# Mutations in a minibinder against a FecR domain protein

The target is a FecR protein domain-containing protein from Candidatus Accumulibacter.

Target sequence: MFRTGMHNTIPVTVAKGVFCLFLLHTGTARAAEPGAPGAPIWGAQVKVSRGVVSIERDGQRYPGIVGARLKEKDVIQTGGNGSVGIMFNDNSTLSLGPDAEVLLQRYAYDSTTYMGAFDAYIKRGTVSVQAGNIAKQAPEAMRMVTPKAEVTGTAKNYVVSVGE

Starting minibinder sequence: PKVTIDIDDNSIKITIDADDGTIEVVVSFDNDDDGTIEIDINVDEFDYESKNGYRIEFRRDDDGDLNVTISYDDEVILKLKLFLFQ

In silico complex, binder last:
């Protein structure tokens, strides 16, 4: 009887032997356990960075260096000598030229269900886009949003420039 | 405001030029058509088809936004929704 509060909301925290036995008992491969608490859900990583690149998250500013991770709601900015290449979990890429500002309005990708959403707001600057698995599965799920237009589709490569 | 479509050897460039800013979208691919199409943003509907299978369609929706669809061989490759009411 589980009157002792052994009900863990995270299956991983049920005794290790019980967790492994439960997974074998269900018989179907489970790629991920739902409801894992507390971990940030990273969606992207900086692969190339030159000049001044910054990431703003929760009111704090971080250098956008190679290996820096990105998630939903991050703002990426490049200075006058800056450029950055970003690879997302679905194999989409964004490359920002100088004087760019991009808000990752929404990013979620589940490689086990292939469902995702990718909304990027390009406030200014030049962004080169390579479509990945989110757009391949559902073209309307990858959106490049600007002050005056929204762009979707399965084109392998395209560039959006927002001038002031 | 004007929408300009520039068709080069390897790309289509869509420029949205309004009094308060410019947006450019460039799609890169093998395209041997040349030309410039200049469209008054007040158009409700416009269609263009290139000799090598590209199609560009403009349609105004119920919200007054202009939708631009670029297709190749009857498959949509890029869609733009242009926000005309700022």
């Amino acid at each position: 009887m589980f009157r002792t509060g052994m009900h863990n909301t995270i299956p991983v925290t049920v005794a290790k032997g019980v967790f492994c036995l439960f997974l074998l008992h269900t018989g179907t491969a489970r790629a991920a356990e739902p409801g894992a608490p507390g971990a940030p859900i990273w969606g992207a990583q900086v692969k190339v960075s030159r000049g001044v690149v910054s990431i703003e998250r929760d009111g704090q500013r971080y250098p956008g260096i190679v290996g820096a991770r990105l998630k939903e709601k991050d703002v990426i900015q490049t200075g006058g000598n800056g450029s950055v290449g970003i690879m997302f979990n679905d194999n989409s890429t964004l490359s920002l030229g100088p004087d760019a500002e991009v808000l990752l309005q929404r990013y979620a990708y589940d490689s086990t269900t292939y469902m995702g959403a990718f909304d990027a707001y390009i406030k200014r600057g030049t962004v080169s886009v390579q479509a990945g698995n989110i757009a391949k599965q559902a073209p309307e799920a990858m959106r490049m949003v600007t002050p005056k237009a929204e762009v979707t589709g399965t084109a392998k490569n395209y560039v959006v420039s927002v001038g002031e | 405001p004007k929408v300009t479509i520039d068709i080069d050897d390897n790309s289509i460039k869509i420029t949205i030029d309004a009094d308060d800013g410019t947006i450019e979208v460039v799609v890169s691919f093998d395209n041997d058509d040349d030309g410039t199409i200049e469209i008054d943003i007040n158009v409700d509907e416009f269609d263009y088809e290139s000799k090598n299978g590209y199609r560009i369609e403009f349609r105004r929706d119920d919200d007054g936004d202009l939708n631009v669809t670029i297709s190749y061989d009857d498959e949509v490759i890029l869609k733009l929704k242009l926000f005309l009411f700022q």

Every structure and effect described here was computed, and none rests on a binding measurement.

## V26F

Binder V26, in strand 3, formed a backbone hydrogen bond with target V159. Replacing it with phenylalanine made no appreciable difference to the prediction, so the starting design remained the parent, the best design so far and the basis of the next variant. F26 kept the bond and added no contact. A bond between main chains can probably survive such a change as long as the strand stays in place.

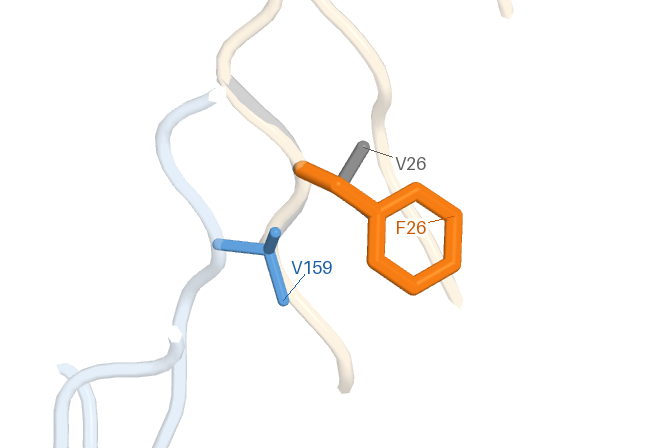
V26F beside target V159, with the old side chain in gray, the new one in orange and the target in blue. The close-ups each come from a single predicted structure, whose polar contacts are dashed; only those that persist from model to model count as bonds in the text.

## K81F

In binder strand 8, K81 was hydrogen-bonded backbone to backbone with target E150. Phenylalanine here brought a predicted loss and was not kept. The variant could not be placed reliably on the target, leaving its contacts unknown. Lysine's positive charge may have suited the acidic E150, although the parent showed no salt bridge between them.

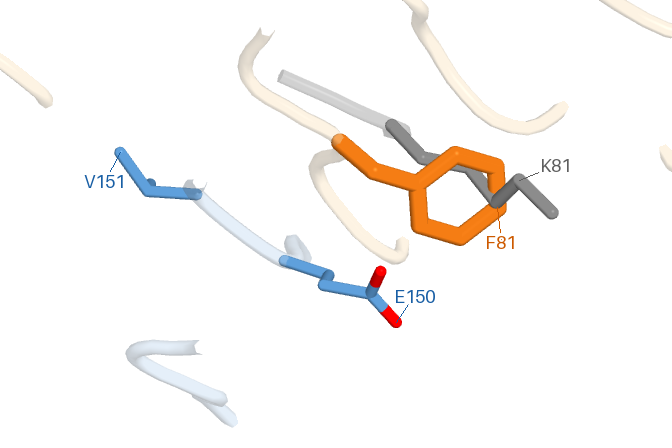
K81F laid onto the parent's pose, near target E150 and V151.

## K81G

The same binder lysine, with its main-chain bond to target E150, was next changed to glycine. This variant came out behind in the prediction, and K81 stayed. Again no dependable pose emerged. Glycine can loosen a strand, but since both a bulky residue and a minimal one fared poorly, the shared cause may have been removal of the long, charged side chain.

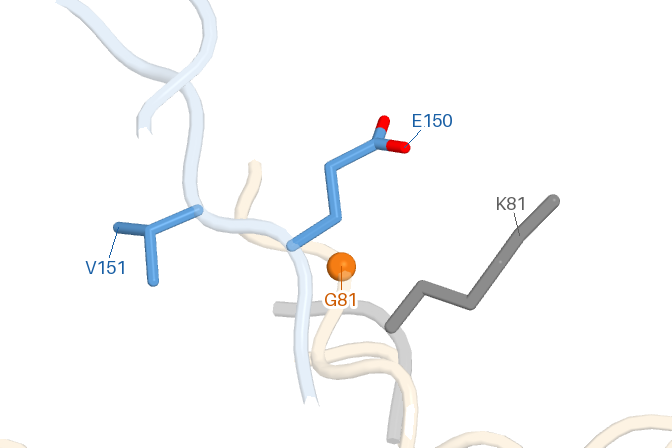
K81G superimposed on the parent's pose, with target E150 and V151.

## L80P

Binder L80, also in strand 8, rested against target V151. Proline was predicted to be very harmful and was rejected. The model found no convincing arrangement for the complex. Proline lacks an amide hydrogen and restricts the backbone, so it probably distorted a strand whose neighbouring residues, K79 and K81, both paired with the target.

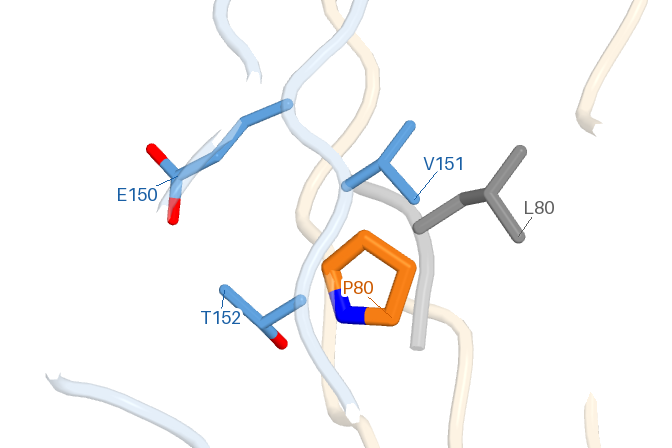
L80P laid onto the parent's pose, alongside target E150, V151 and T152.

## L78E

The side chain of binder L78 lay against target V151 and Y158, making a hydrophobic contact from strand 8. With glutamate in its place, the design was far less likely to bind, by the model, and leucine was retained. The variant's position on the target was uncertain. A carboxylate is costly to bury against valine and an aromatic ring, which plausibly explains the size of the loss.

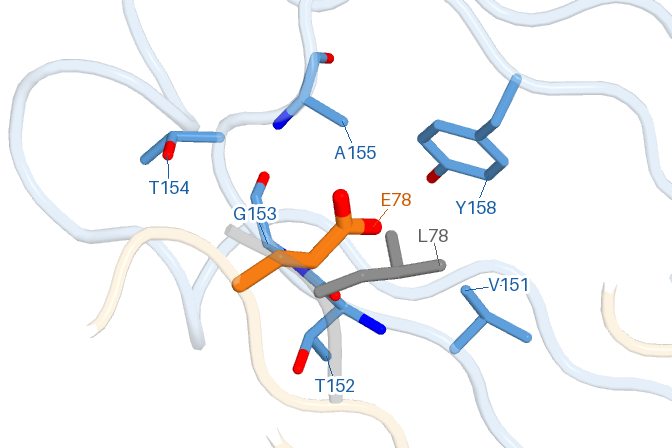
L78E placed on the parent's pose, among target residues including V151 and Y158.

## S28F

Binder S28, in strand 3, only grazed target N157. The modelled interface improved when it became phenylalanine, and this variant became the parent. The new ring lay against target V159. It probably helped by covering a nonpolar surface that the short, polar serine could not reach.

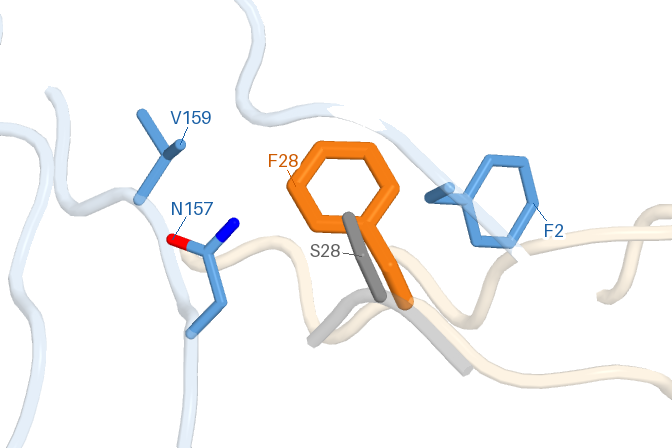
S28F with target F2, N157 and V159.

## E24Q

Binder E24 joined strand 3 to target S161 through a backbone hydrogen bond. Glutamine was predicted to be harmless but offered no advantage, so the parent was unchanged. Q24 made the same bond. Because the two side chains are similar in shape, the result suggests that the negative charge contributed little here.

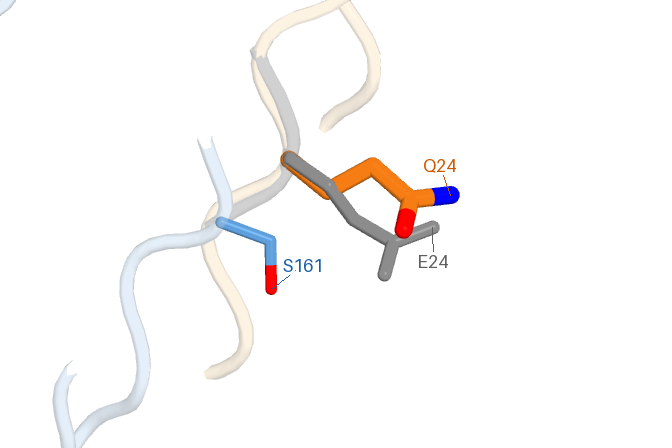
E24Q next to target S161.

## F29V

F29 sat in a binder loop just after strand 3 and had no persistent contact with the target. Mutation to valine produced a predicted gain and was carried forward with S28F. V29 made no lasting contact either, but neighbouring binder F28 now also lay against target N157. The benefit may therefore have been indirect, with the smaller residue letting the end of the strand settle more closely on the target.

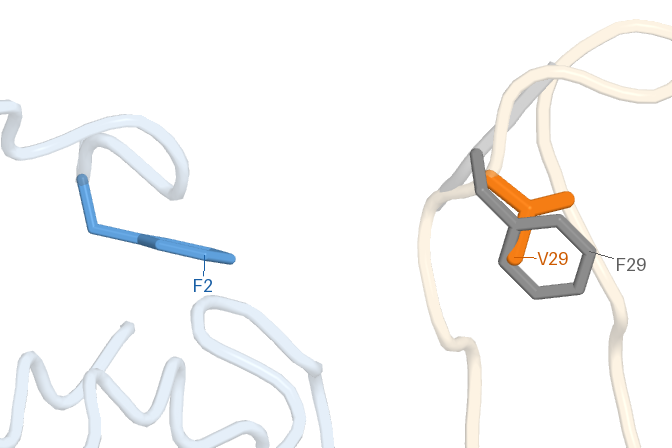
F29V shown with target F2.

## L84I

Binder L84, in the loop near the C terminus, did not consistently touch the target. With isoleucine there, the prediction stayed about level, and the mutation was not adopted. I84 was likewise unengaged, while adjacent binder F83 lost its contact with target V145. That contact apparently mattered little.

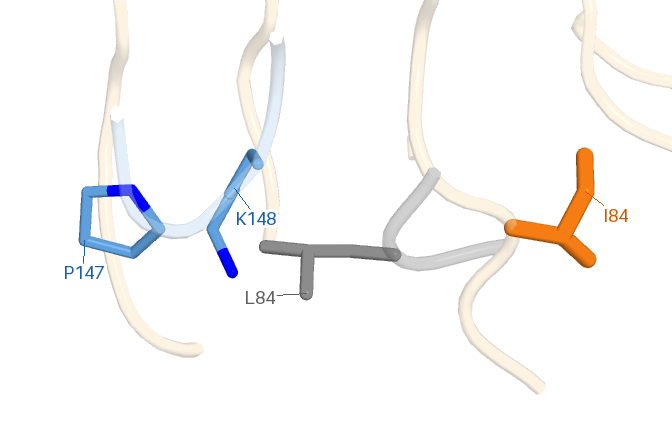
L84I near target P147 and K148.

## F28S

In the parent, binder F28 covered target N157 and V159. Returning it to serine, with V29 still present, made the modelled interface deteriorate, so phenylalanine stayed. S28 merely brushed N157 and no longer reached V159. This reversal supported the idea that the ring's coverage was useful, and indicated that V29 could not substitute for it.

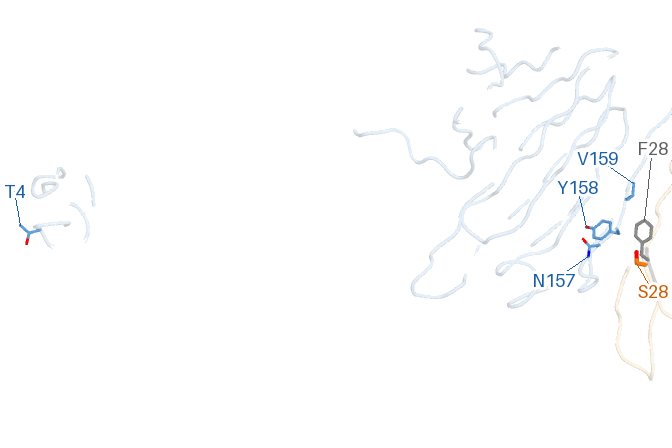
F28S with target T4, N157, Y158 and V159.

## I77D

Binder I77, in strand 8, made backbone hydrogen bonds with T154 and A155 in a target loop. Aspartate was essentially neutral in the prediction and was not carried forward. The backbone bonds persisted, although binder V27 lost contact with target Y158. The contrast with L78E is instructive: side chains alternate faces along a strand, so position 77 could probably leave a charge in solvent where its neighbour could not.

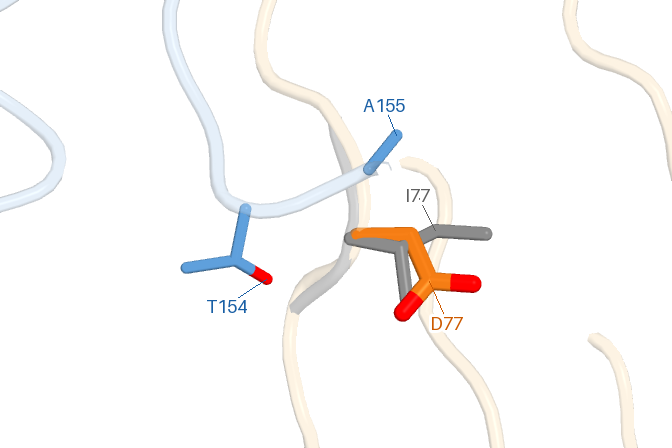
I77D beside target T154 and A155.

## F83Y

From its loop, binder F83 lay against target V145, K148, A149 and E150, and bonded to the backbone of K148. The tyrosine variant came out roughly even in the prediction, leaving the parent in place. Y83 kept these contacts except the one with V145 and added a hydrogen bond to E150, while binder L80 regained its contact with target V151. The new bond may have done little more than replace bonds to water.

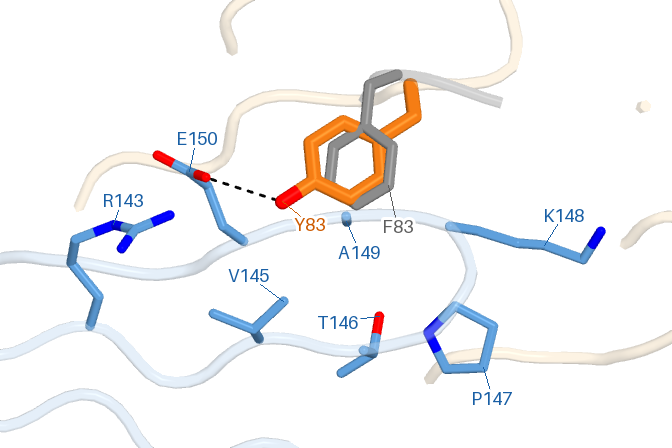
F83Y with the old binder laid onto the new pose, showing target residues including V145, K148, A149 and E150.

## I16D

Binder I16, in strand 2, made only glancing contact with target A149. Aspartate was predicted to be helpful, and it joined F28 and V29 in a new parent. D16 formed a salt bridge with target K148, and binder G21 gained a backbone hydrogen bond to the same lysine. Meanwhile binder I23 lost contact with target K148 and V162, and binder F83 with target V145. Giving the lysine's charge additional polar partners probably outweighed the lost packing.

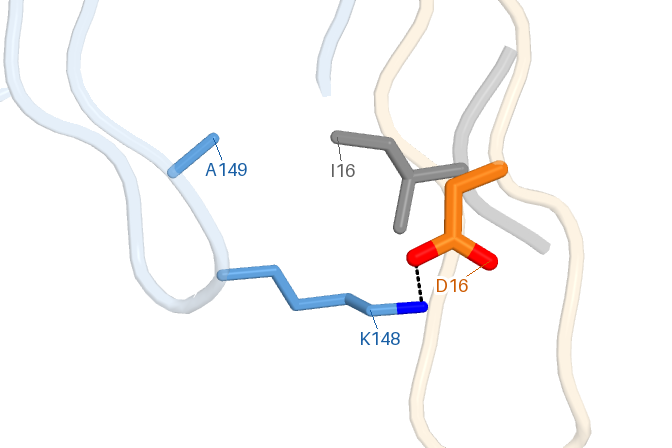
I16D with target K148 and A149.

## F83Y in the I16D background

Binder F83 now lay along target P147, K148, A149 and E150, still bonded to the K148 backbone. Tyrosine again brought neither a predicted gain nor a loss, and phenylalanine was retained. Y83 preserved all these contacts and hydrogen-bonded to E150, which binder K81 now also leaned against. In both backgrounds, the ring seemed to do the useful work, with the hydroxyl optional.

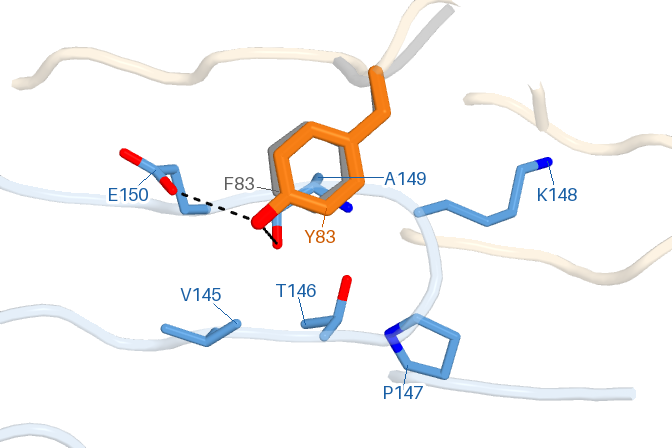
F83Y in the I16D background, beside target residues including P147, K148, A149 and E150.

## V76F

Binder V76, in strand 8, scarcely reached target T154. Changing it to phenylalanine left the design about as likely to bind, by the model, and the parent stood. F76 lay against target P139 and G153 and made a backbone hydrogen bond to T154. Binder I77 gained packing with target A155, but binder V25 lost its contact with target V160. Gains on one strand may have been offset on the other.

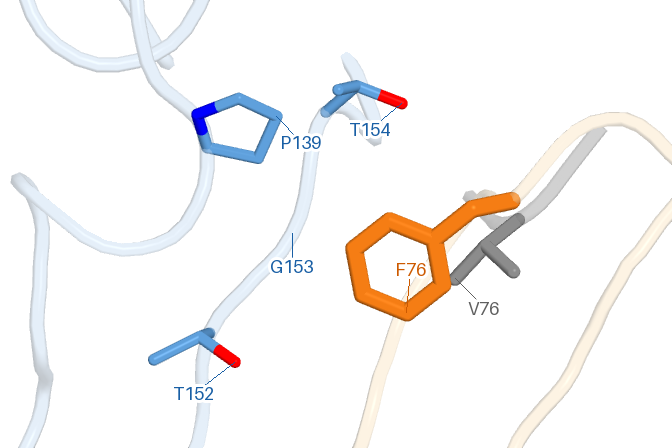
V76F with target P139, T152, G153 and T154.

## I23M

In strand 3, binder I23 rested against target T146. The methionine variant came out behind in the prediction and was dropped. M23 reached both T146 and target A149, so the contacts alone did not explain the loss. Isoleucine's branched, less flexible side chain may have supported the strand better.

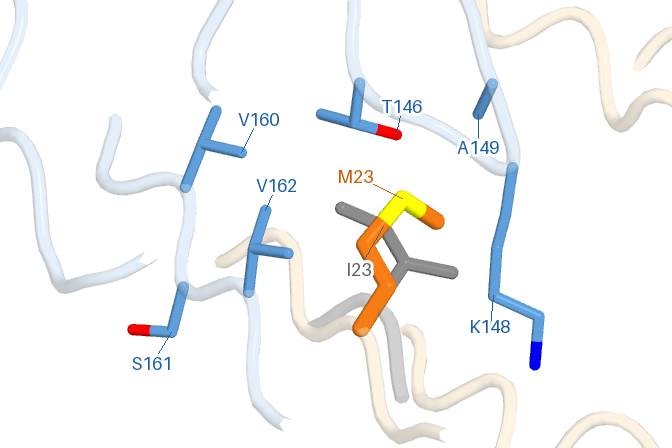
I23M among target residues including T146 and A149.

## K79I

Binder K79, in strand 8, bonded to the backbone of target T152. Its salt bridge with target E140, present in the starting design, was absent from this parent. Isoleucine was predicted to be harmless, with no clear benefit, and lysine was kept. I79 maintained the bond to T152, suggesting that the main chain mattered more here than the charge.

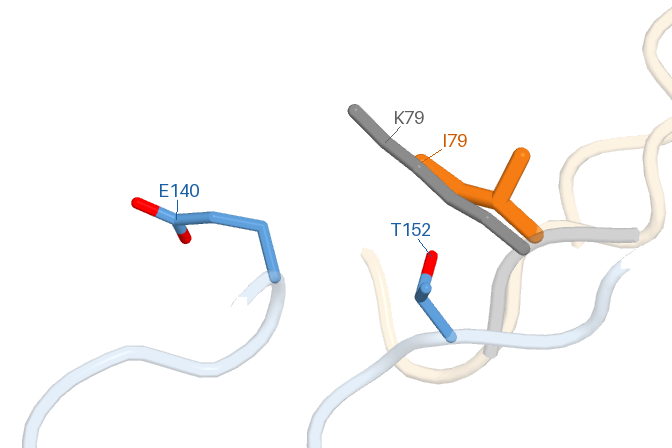
K79I near target E140 and T152.

## The final design

The best design carried I16D/S28F/F29V. It came out far ahead of the starting design in the prediction, and its interface was modelled with confidence.

Final sequence: PKVTIDIDDNSIKITDDADDGTIEVVVFVDNDDDGTIEIDINVDEFDYESKNGYRIEFRRDDDGDLNVTISYDDEVILKLKLFLFQ

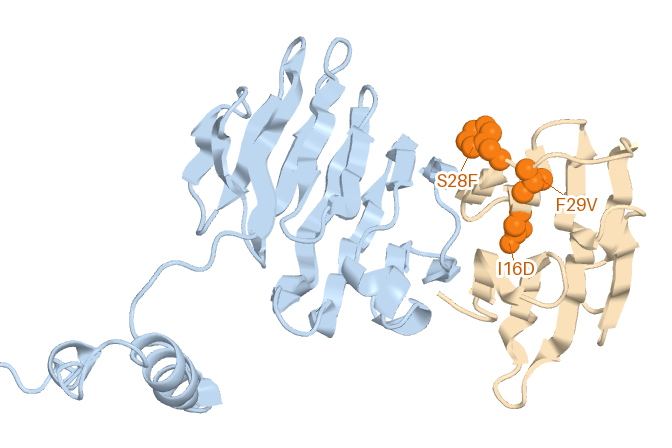
The final complex, with the target in pale blue, the binder in pale orange and the side chains changed by I16D/S28F/F29V as orange spheres.

## What this target wants from a binder

The predictions favored a binder that paired backbones with the target along two stretches. Binder T22, E24 and V26 bonded to target G163, S161 and V159, while binder I77, K79, K81 and F83 followed the target from A155 back to K148. Positions 24, 26, 77 and 79 each tolerated the replacement tried. Position 81 did better with lysine than with phenylalanine or glycine.

Among the side chains, the model favored hydrophobic packing from binder L78 against target V151 and Y158, and from binder F28 across target N157, Y158 and V159. Either phenylalanine or tyrosine served at binder position 83, against target P147 to E150. Isoleucine was preferred to methionine at binder position 23, and valine to phenylalanine at 29. Target K148 was best accommodated by polar partners: the acidic binder residues D16 and D20 and the backbone of G21.

The predictions argued most strongly against proline within the paired strand at position 80 and a negative charge at position 78, and also against shrinking F28 to serine. Extra contacts alone did not ensure a predicted gain, as F83Y, V76F and I23M showed. The favored changes at the interface covered a nonpolar patch or complemented a target charge while leaving the backbone pairing intact.